# Mutating a minibinder against muconolactone Delta-isomerase

The binder covers a surface of muconolactone Delta-isomerase, from Comamonadaceae, where one face of a helix meets neighbouring strands and loops, mixing hydrophobic and charged side chains. All structures and binding outcomes here come from computation, and none was measured.

Target sequence: MQFIVDILPNFPHDWSKEKLTEMLRLETEAAMDLMDQGVLLRIDRVVGRGGNISLWQAASPEQLDAALQSLPMAPYIRIQVTPIMKHRVQIAYEARLAQRAR

Starting binder, 88 residues: HLSEQQQQNLDVIYYDIASMAAEGMVAGTPNEFVESLYELLEENKDVLGEELVEEIIEIIEGSDVEDAKDIKKLADKIVKKIEKRFGQ

Predicted structure:
Amino acid sequence: MQFIVDILPNFPHDWSKEKLTEMLRLETEAAMDLMDQGVLLRIDRVVGRGGNISLWQAASPEQLDAALQSLPMAPYIRIQVTPIMKHRVQIAYEARLAQRAR
Amino acid sequence: HLSEQQQQNLDVIYYDIASMAAEGMVAGTPNEFVESLYELLEENKDVLGEELVEEIIEIIEGSDVEDAKDIKKLADKIVKKIEKRFGQ
Repeated sequence: MQFIVDILPNFPHDWSKEKLTEMLRLETEAAMDLMDQGVLLRIDRVVGRGGNISLWQAASPEQLDAALQSLPMAPYIRIQVTPIMKHRVQIAYEARLAQRAR
Repeated sequence: HLSEQQQQNLDVIYYDIASMAAEGMVAGTPNEFVESLYELLEENKDVLGEELVEEIIEIIEGSDVEDAKDIKKLADKIVKKIEKRFGQ
């Protein structure tokens, strides 16, 4: 199953700059580990807003939640999840490309 | 003496430096980190002022940034320079 995950930061205002850097380092490492596992497929910065939108792959909503809660920043971010599937246009385009490759 | 807007602008700059440093340290990409610093300085020249930007460029050019430890040291040094300029 695939999911769109929309994340807004909600960091404590009393973090030192040193604390922020260390938390971001741990989060970056965890995110890249999830990319290596094929769980986090793509992450994009939202234009004109803070935070990011990302594409995730997990076998169930429960497995997705476990992966999201494994992030060091999980207590300090607001998360919204939208389950998705391939659109018919995407399926048709992929079939078109496969036919062209023959 | 900073206005609320000036403080918000600085906080964005601090966050961006921290994020760039985190990315560079984890990915092992010191050259990309340094390039990102030059871009950040150009994008924020109006907030930082030309004099401070020139001082930061001298810090970058005087630094030998080869690994994660060097990235952290450079990032910390730049943040401290900005904090001192704005009385923080």

Each round mutates the parent sequence, the best binder so far, and is compared with it.

## Round 1: A18→K/V26→A

What follows when A18→K and V26→A are made together in helix 1?

Result: Predicted binding is much weaker. In the parent, A18 rests against target L20 and T21, and V26 against target R25, T28, E29 and M32. The variant has no reliable pose. Lysine may crowd the first site, or alanine underfill the second, but their effects cannot be separated.

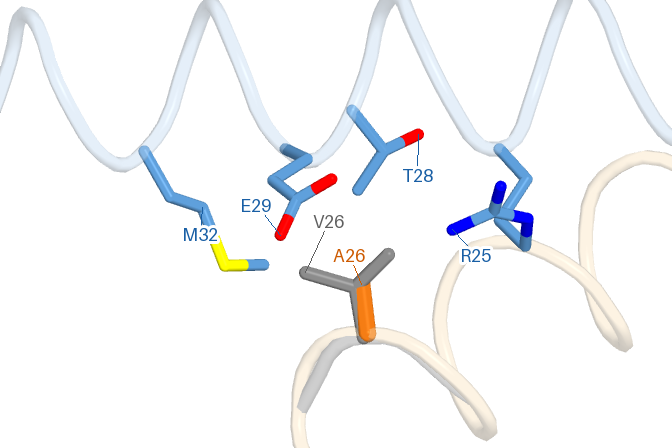
V26→A overlaid on the parent's pose by target R25, T28, E29 and M32, with the old side chain gray, the new orange and target residues blue. In every panel, a dashed line is a polar contact in that particular model; the description keeps to bonds found in a majority of the models.

## Round 2: Y14→L

How does Y14→L, in helix 1, affect the design?

Result: The variant is expected to be a weaker binder. Y14 lies against target K17, whereas leucine finds no lasting partner. Binder Y15, A22 and E83 also lose contacts, so the long aromatic side chain may help seat the helix.

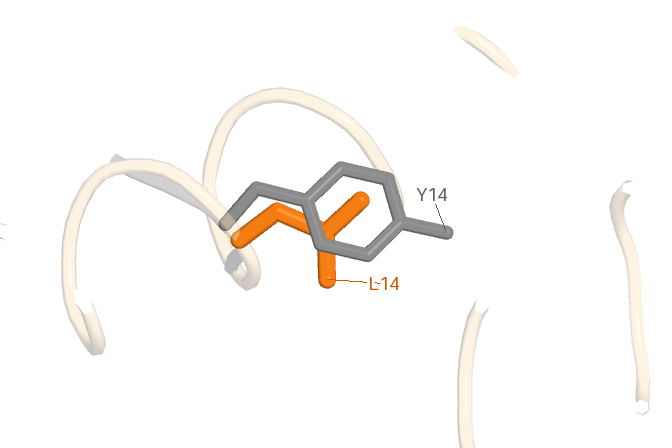
Y14→L, with the parent overlaid on the new pose and no target residue near enough to draw.

## Round 3: E23→F

What does an aromatic ring do in helix 1, with E23→F?

Result: It is predicted to be tolerated, with little change. Glutamate only grazes target T28, while phenylalanine packs against it. The extra contact brings no clear gain, and E23 stays.

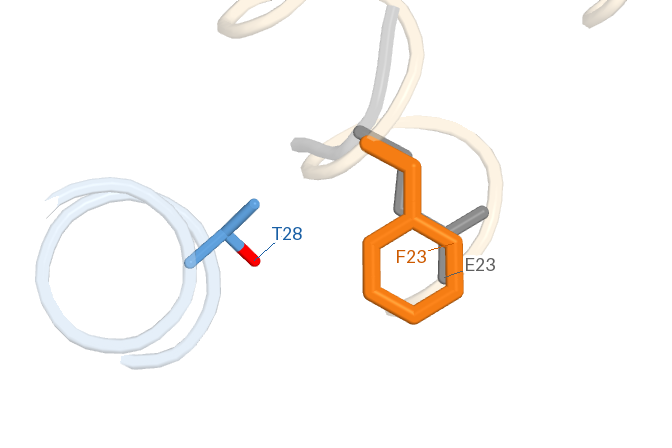
E23→F beside target T28.

## Round 4: E43→L

How does E43→L, in helix 2, fare?

Result: Predicted binding is stronger, and L43 is carried forward. Glutamate has no stable target contact, but leucine meets target V47, a natural hydrophobic pairing.

The binder also appears to shift. Its V12 reaches target R49, while S19 forms a hydrogen bond and E23 a salt bridge with target R45. Binder Y14 and E83 stop packing against target K17, and Y15 leaves target L20. The gain may reflect this whole rearrangement.

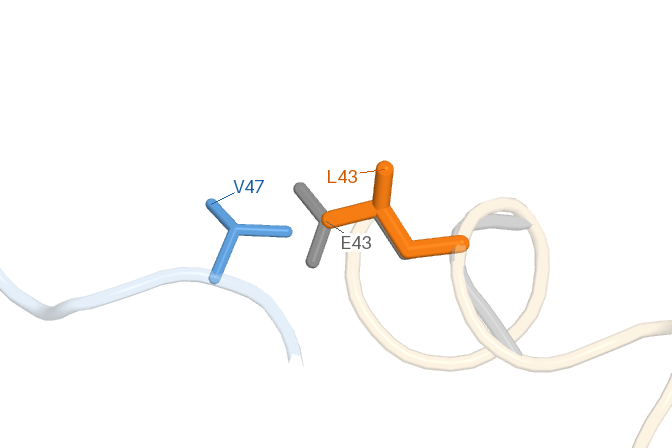
E43→L beside target V47, with the parent overlaid on the new pose.

## Round 5: A22→L

What is the effect of a larger side chain in helix 1, A22→L?

Result: The mutation is predicted to be severely damaging. A22 sits against target L24 and R25, and with leucine the model cannot place the binder reliably. The space probably suits a methyl group and little more.

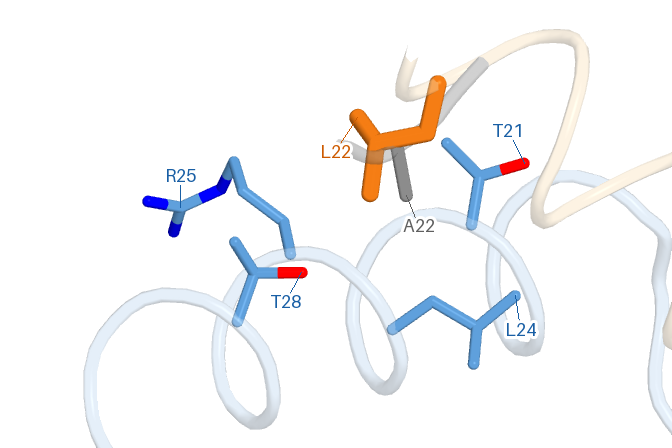
A22→L among target T21, L24, R25 and T28.

## Round 6: L43→F/V79→I

What comes of pairing L43→F in helix 2 with V79→I in helix 4?

Result: Predicted binding is about the same, so the parent stays. F43 keeps leucine's contact with target V47 and adds G48, while I79 loses valine's contact with target K17. The effects may cancel, or both may be small.

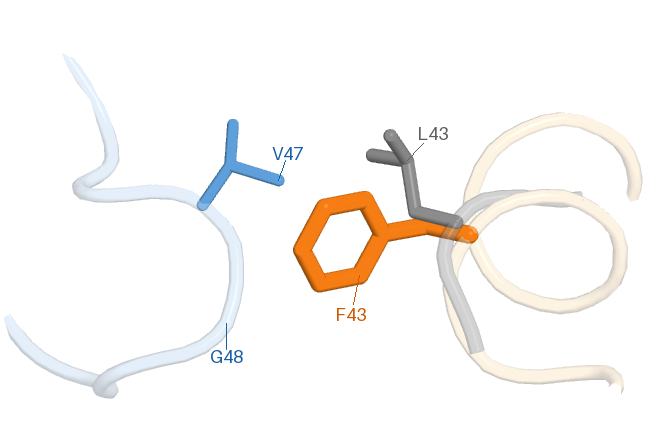
L43→F beside target V47 and G48.

## Round 7: D76→E

How does the design respond to D76→E in helix 4?

Result: This is predicted to be advantageous, and E76 joins the parent sequence. D76 has no persistent target contact in the parent. The longer glutamate approaches target E18, a like charge that should repel it and so does not explain the gain. Binder Y14 regains target K17, which may contribute.

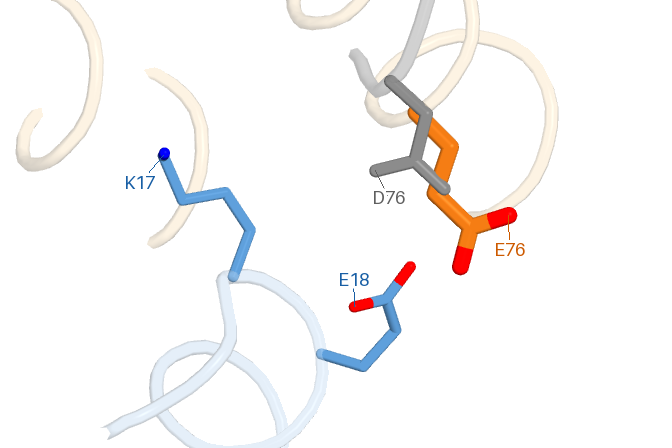
D76→E near target K17 and E18.

## Round 8: H1→G

What happens at the binder's N-terminus with H1→G?

Result: The swap is predicted to be tolerated, without a gain, and H1 stays. Neither residue holds a contact with the target.

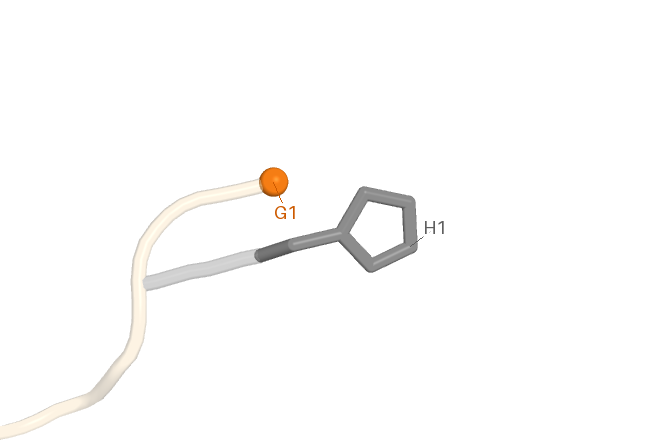
H1→G, with no target residue near enough to draw.

## Round 9: Y14→F/E83→R

How do Y14→F in helix 1 and E83→R in helix 4 fare together?

Result: A much weaker binder is expected. In the parent, Y14 packs against target K17 and E83 forms a salt bridge with it. The variant yields no dependable pose. Arginine could repel that lysine, but the tyrosine hydroxyl disappears too, so neither mutation can be singled out.

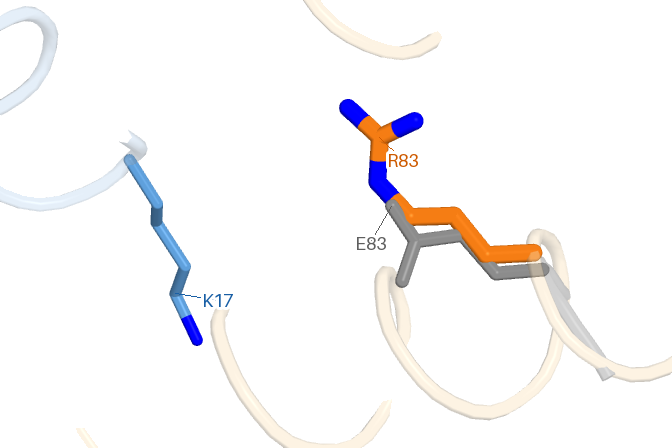
E83→R beside target K17.

## Round 10: Q88→N

What does Q88→N do at the binder's C-terminus?

Result: Predicted binding is weaker. Neither amide side chain steadily touches the target, so the contacts leave this loss unexplained.

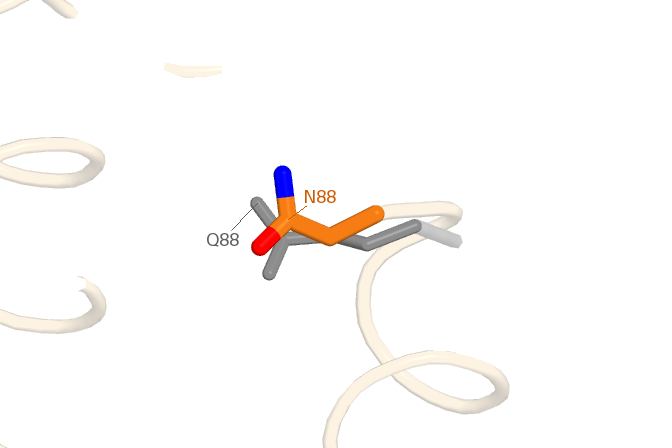
Q88→N, with no target residue near enough to draw.

## Round 11: V79→L

What is the outcome of V79→L in helix 4?

Result: It is predicted to be strongly damaging. Both valine and leucine lie against target K17, whose hydrocarbon stem can accept either. The contacts offer no reason for the drop.

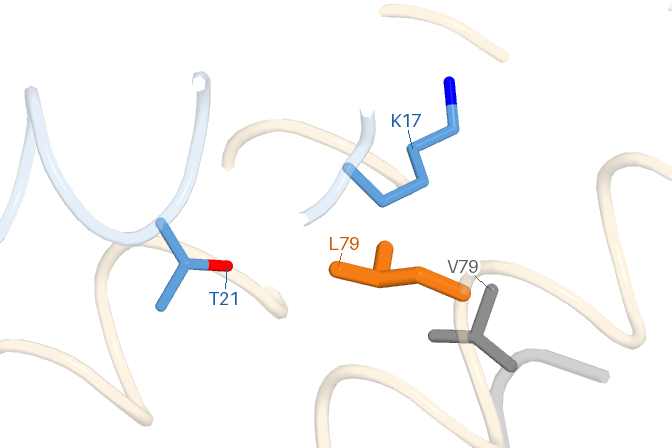
V79→L near target K17 and T21.

## Round 12: A22→G

What follows from a smaller residue in helix 1, A22→G?

Result: Predicted binding is far weaker. Glycine removes the methyl group that meets target L24 and R25, and no trustworthy pose emerges. It may also loosen the helix. Together with A22→L, this suggests a close fit for alanine.

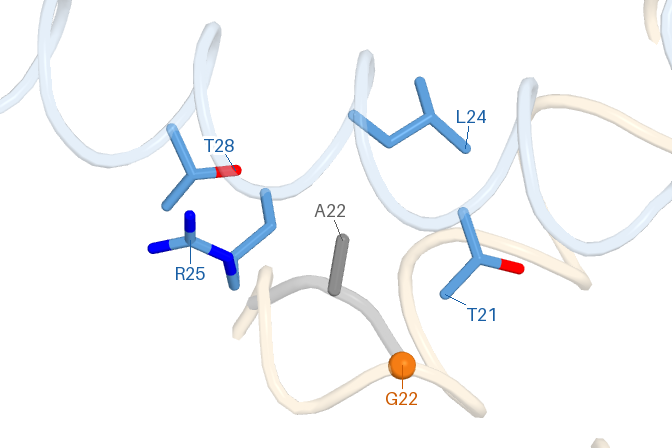
A22→G among target T21, L24, R25 and T28.

## Round 13: N9→Q

How does N9→Q, early in helix 1, compare with the parent?

Result: Predicted binding is essentially unchanged, and the mutation is set aside. Neither side chain makes a lasting target contact.

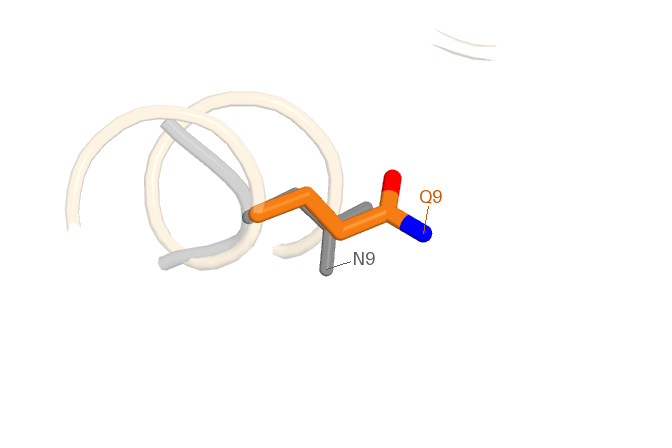
N9→Q, with no target residue near enough to draw.

## Round 14: E23→Q

What does E23→Q do in helix 1?

Result: The variant is expected to be a far weaker binder. Neutral glutamine loses the salt bridge to target R45 and merely brushes target T28. Binder A18 gains target T21, but V12, S19 and L43 lose the contacts acquired in round 4. The charge probably anchors that arrangement, which would explain why E23→F was tolerated before the bridge formed.

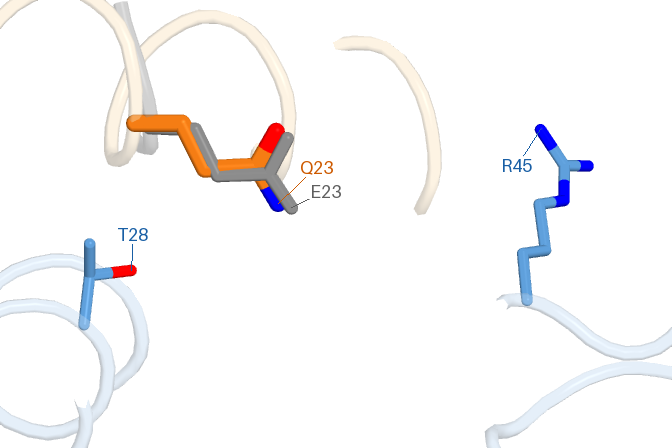
E23→Q near target T28 and R45.

## Round 15: Y14→H

How does another ring fare in helix 1, with Y14→H?

Result: Y14→H is predicted to be damaging. Histidine fails to keep tyrosine's contact with target K17, and binder E76 no longer lies near target E18. Like leucine, histidine may lack the reach this position needs.

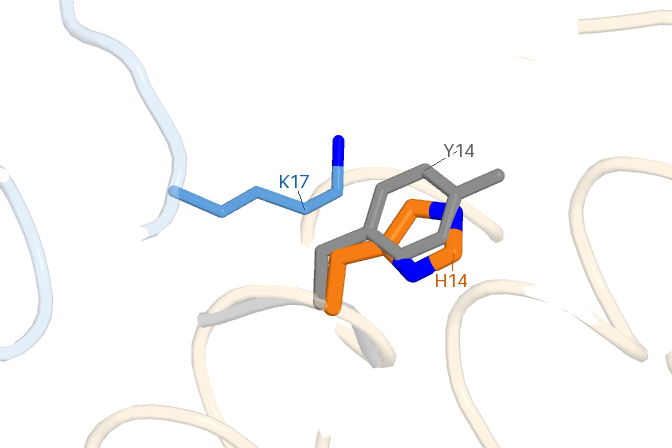
Y14→H beside target K17.

## Round 16: N9→Q/V79→L

What happens when N9→Q and V79→L are combined?

Result: Predicted binding is stronger, and both mutations are kept. Position 9 still has no stable target contact, and L79 meets target K17 as valine does. Elsewhere, binder D11 gains packing with target F11 and a hydrogen bond to target H13, while binder V12 trades target R49 for P9. Binder Y15 loses target F11, and D16 loses a salt bridge to target R45.

On this same parent, N9→Q alone is neutral and V79→L alone is predicted to be strongly damaging. The gain therefore belongs to the pair, perhaps through a shift of helix 1.

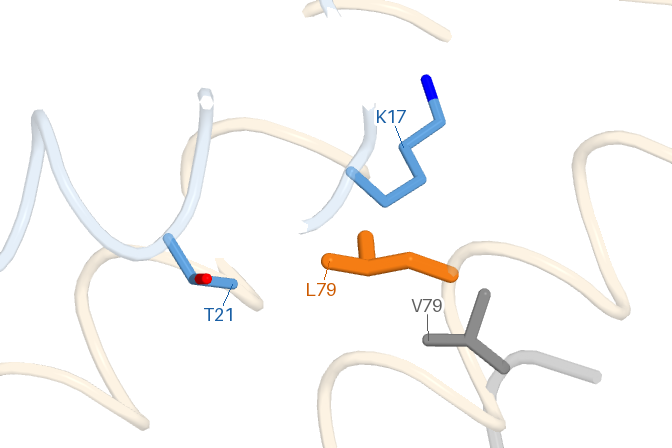
V79→L near target K17 and T21.

## The final design

The best design carries N9→Q/E43→L/D76→E/V79→L. It is expected to be a much stronger binder than the starting sequence, and its interface is modelled with confidence.

Final binder: HLSEQQQQQLDVIYYDIASMAAEGMVAGTPNEFVESLYELLELNKDVLGEELVEEIIEIIEGSDVEDAKDIKKLAEKILKKIEKRFGQ

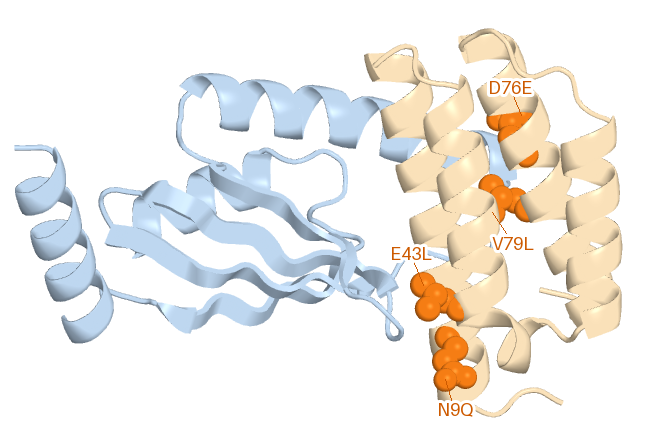
The final complex, with the target pale blue, the binder pale orange and side chains that differ from the start as orange spheres.

## What this target wants

The predictions favor an interface carried by helix 1. Small A18 and A22 sit against the target helix around L24, and V26 covers target T28, E29 and M32. Tyrosine is preferred at binder position 14, against target F11 and K17. Binder Y15 packs against target P9, L24 and G51 and hydrogen-bonds to N52, though it is never varied.

Around this core, the predictions favor an acid at binder position 23 for target R45 and a hydrophobic residue at 43 for target V47. In helix 4, E76 now hydrogen-bonds to target T21, K80 pairs with target E18, and L79 and E83 lie against target K17.

They argue against enlarging or shrinking A22, neutralizing E23 once it pairs with target R45, putting leucine or histidine at 14, and using L79 without Q9. A18→K/V26→A and Y14→F/E83→R are disfavored as pairs, and Q88→N is disfavored for no visible reason.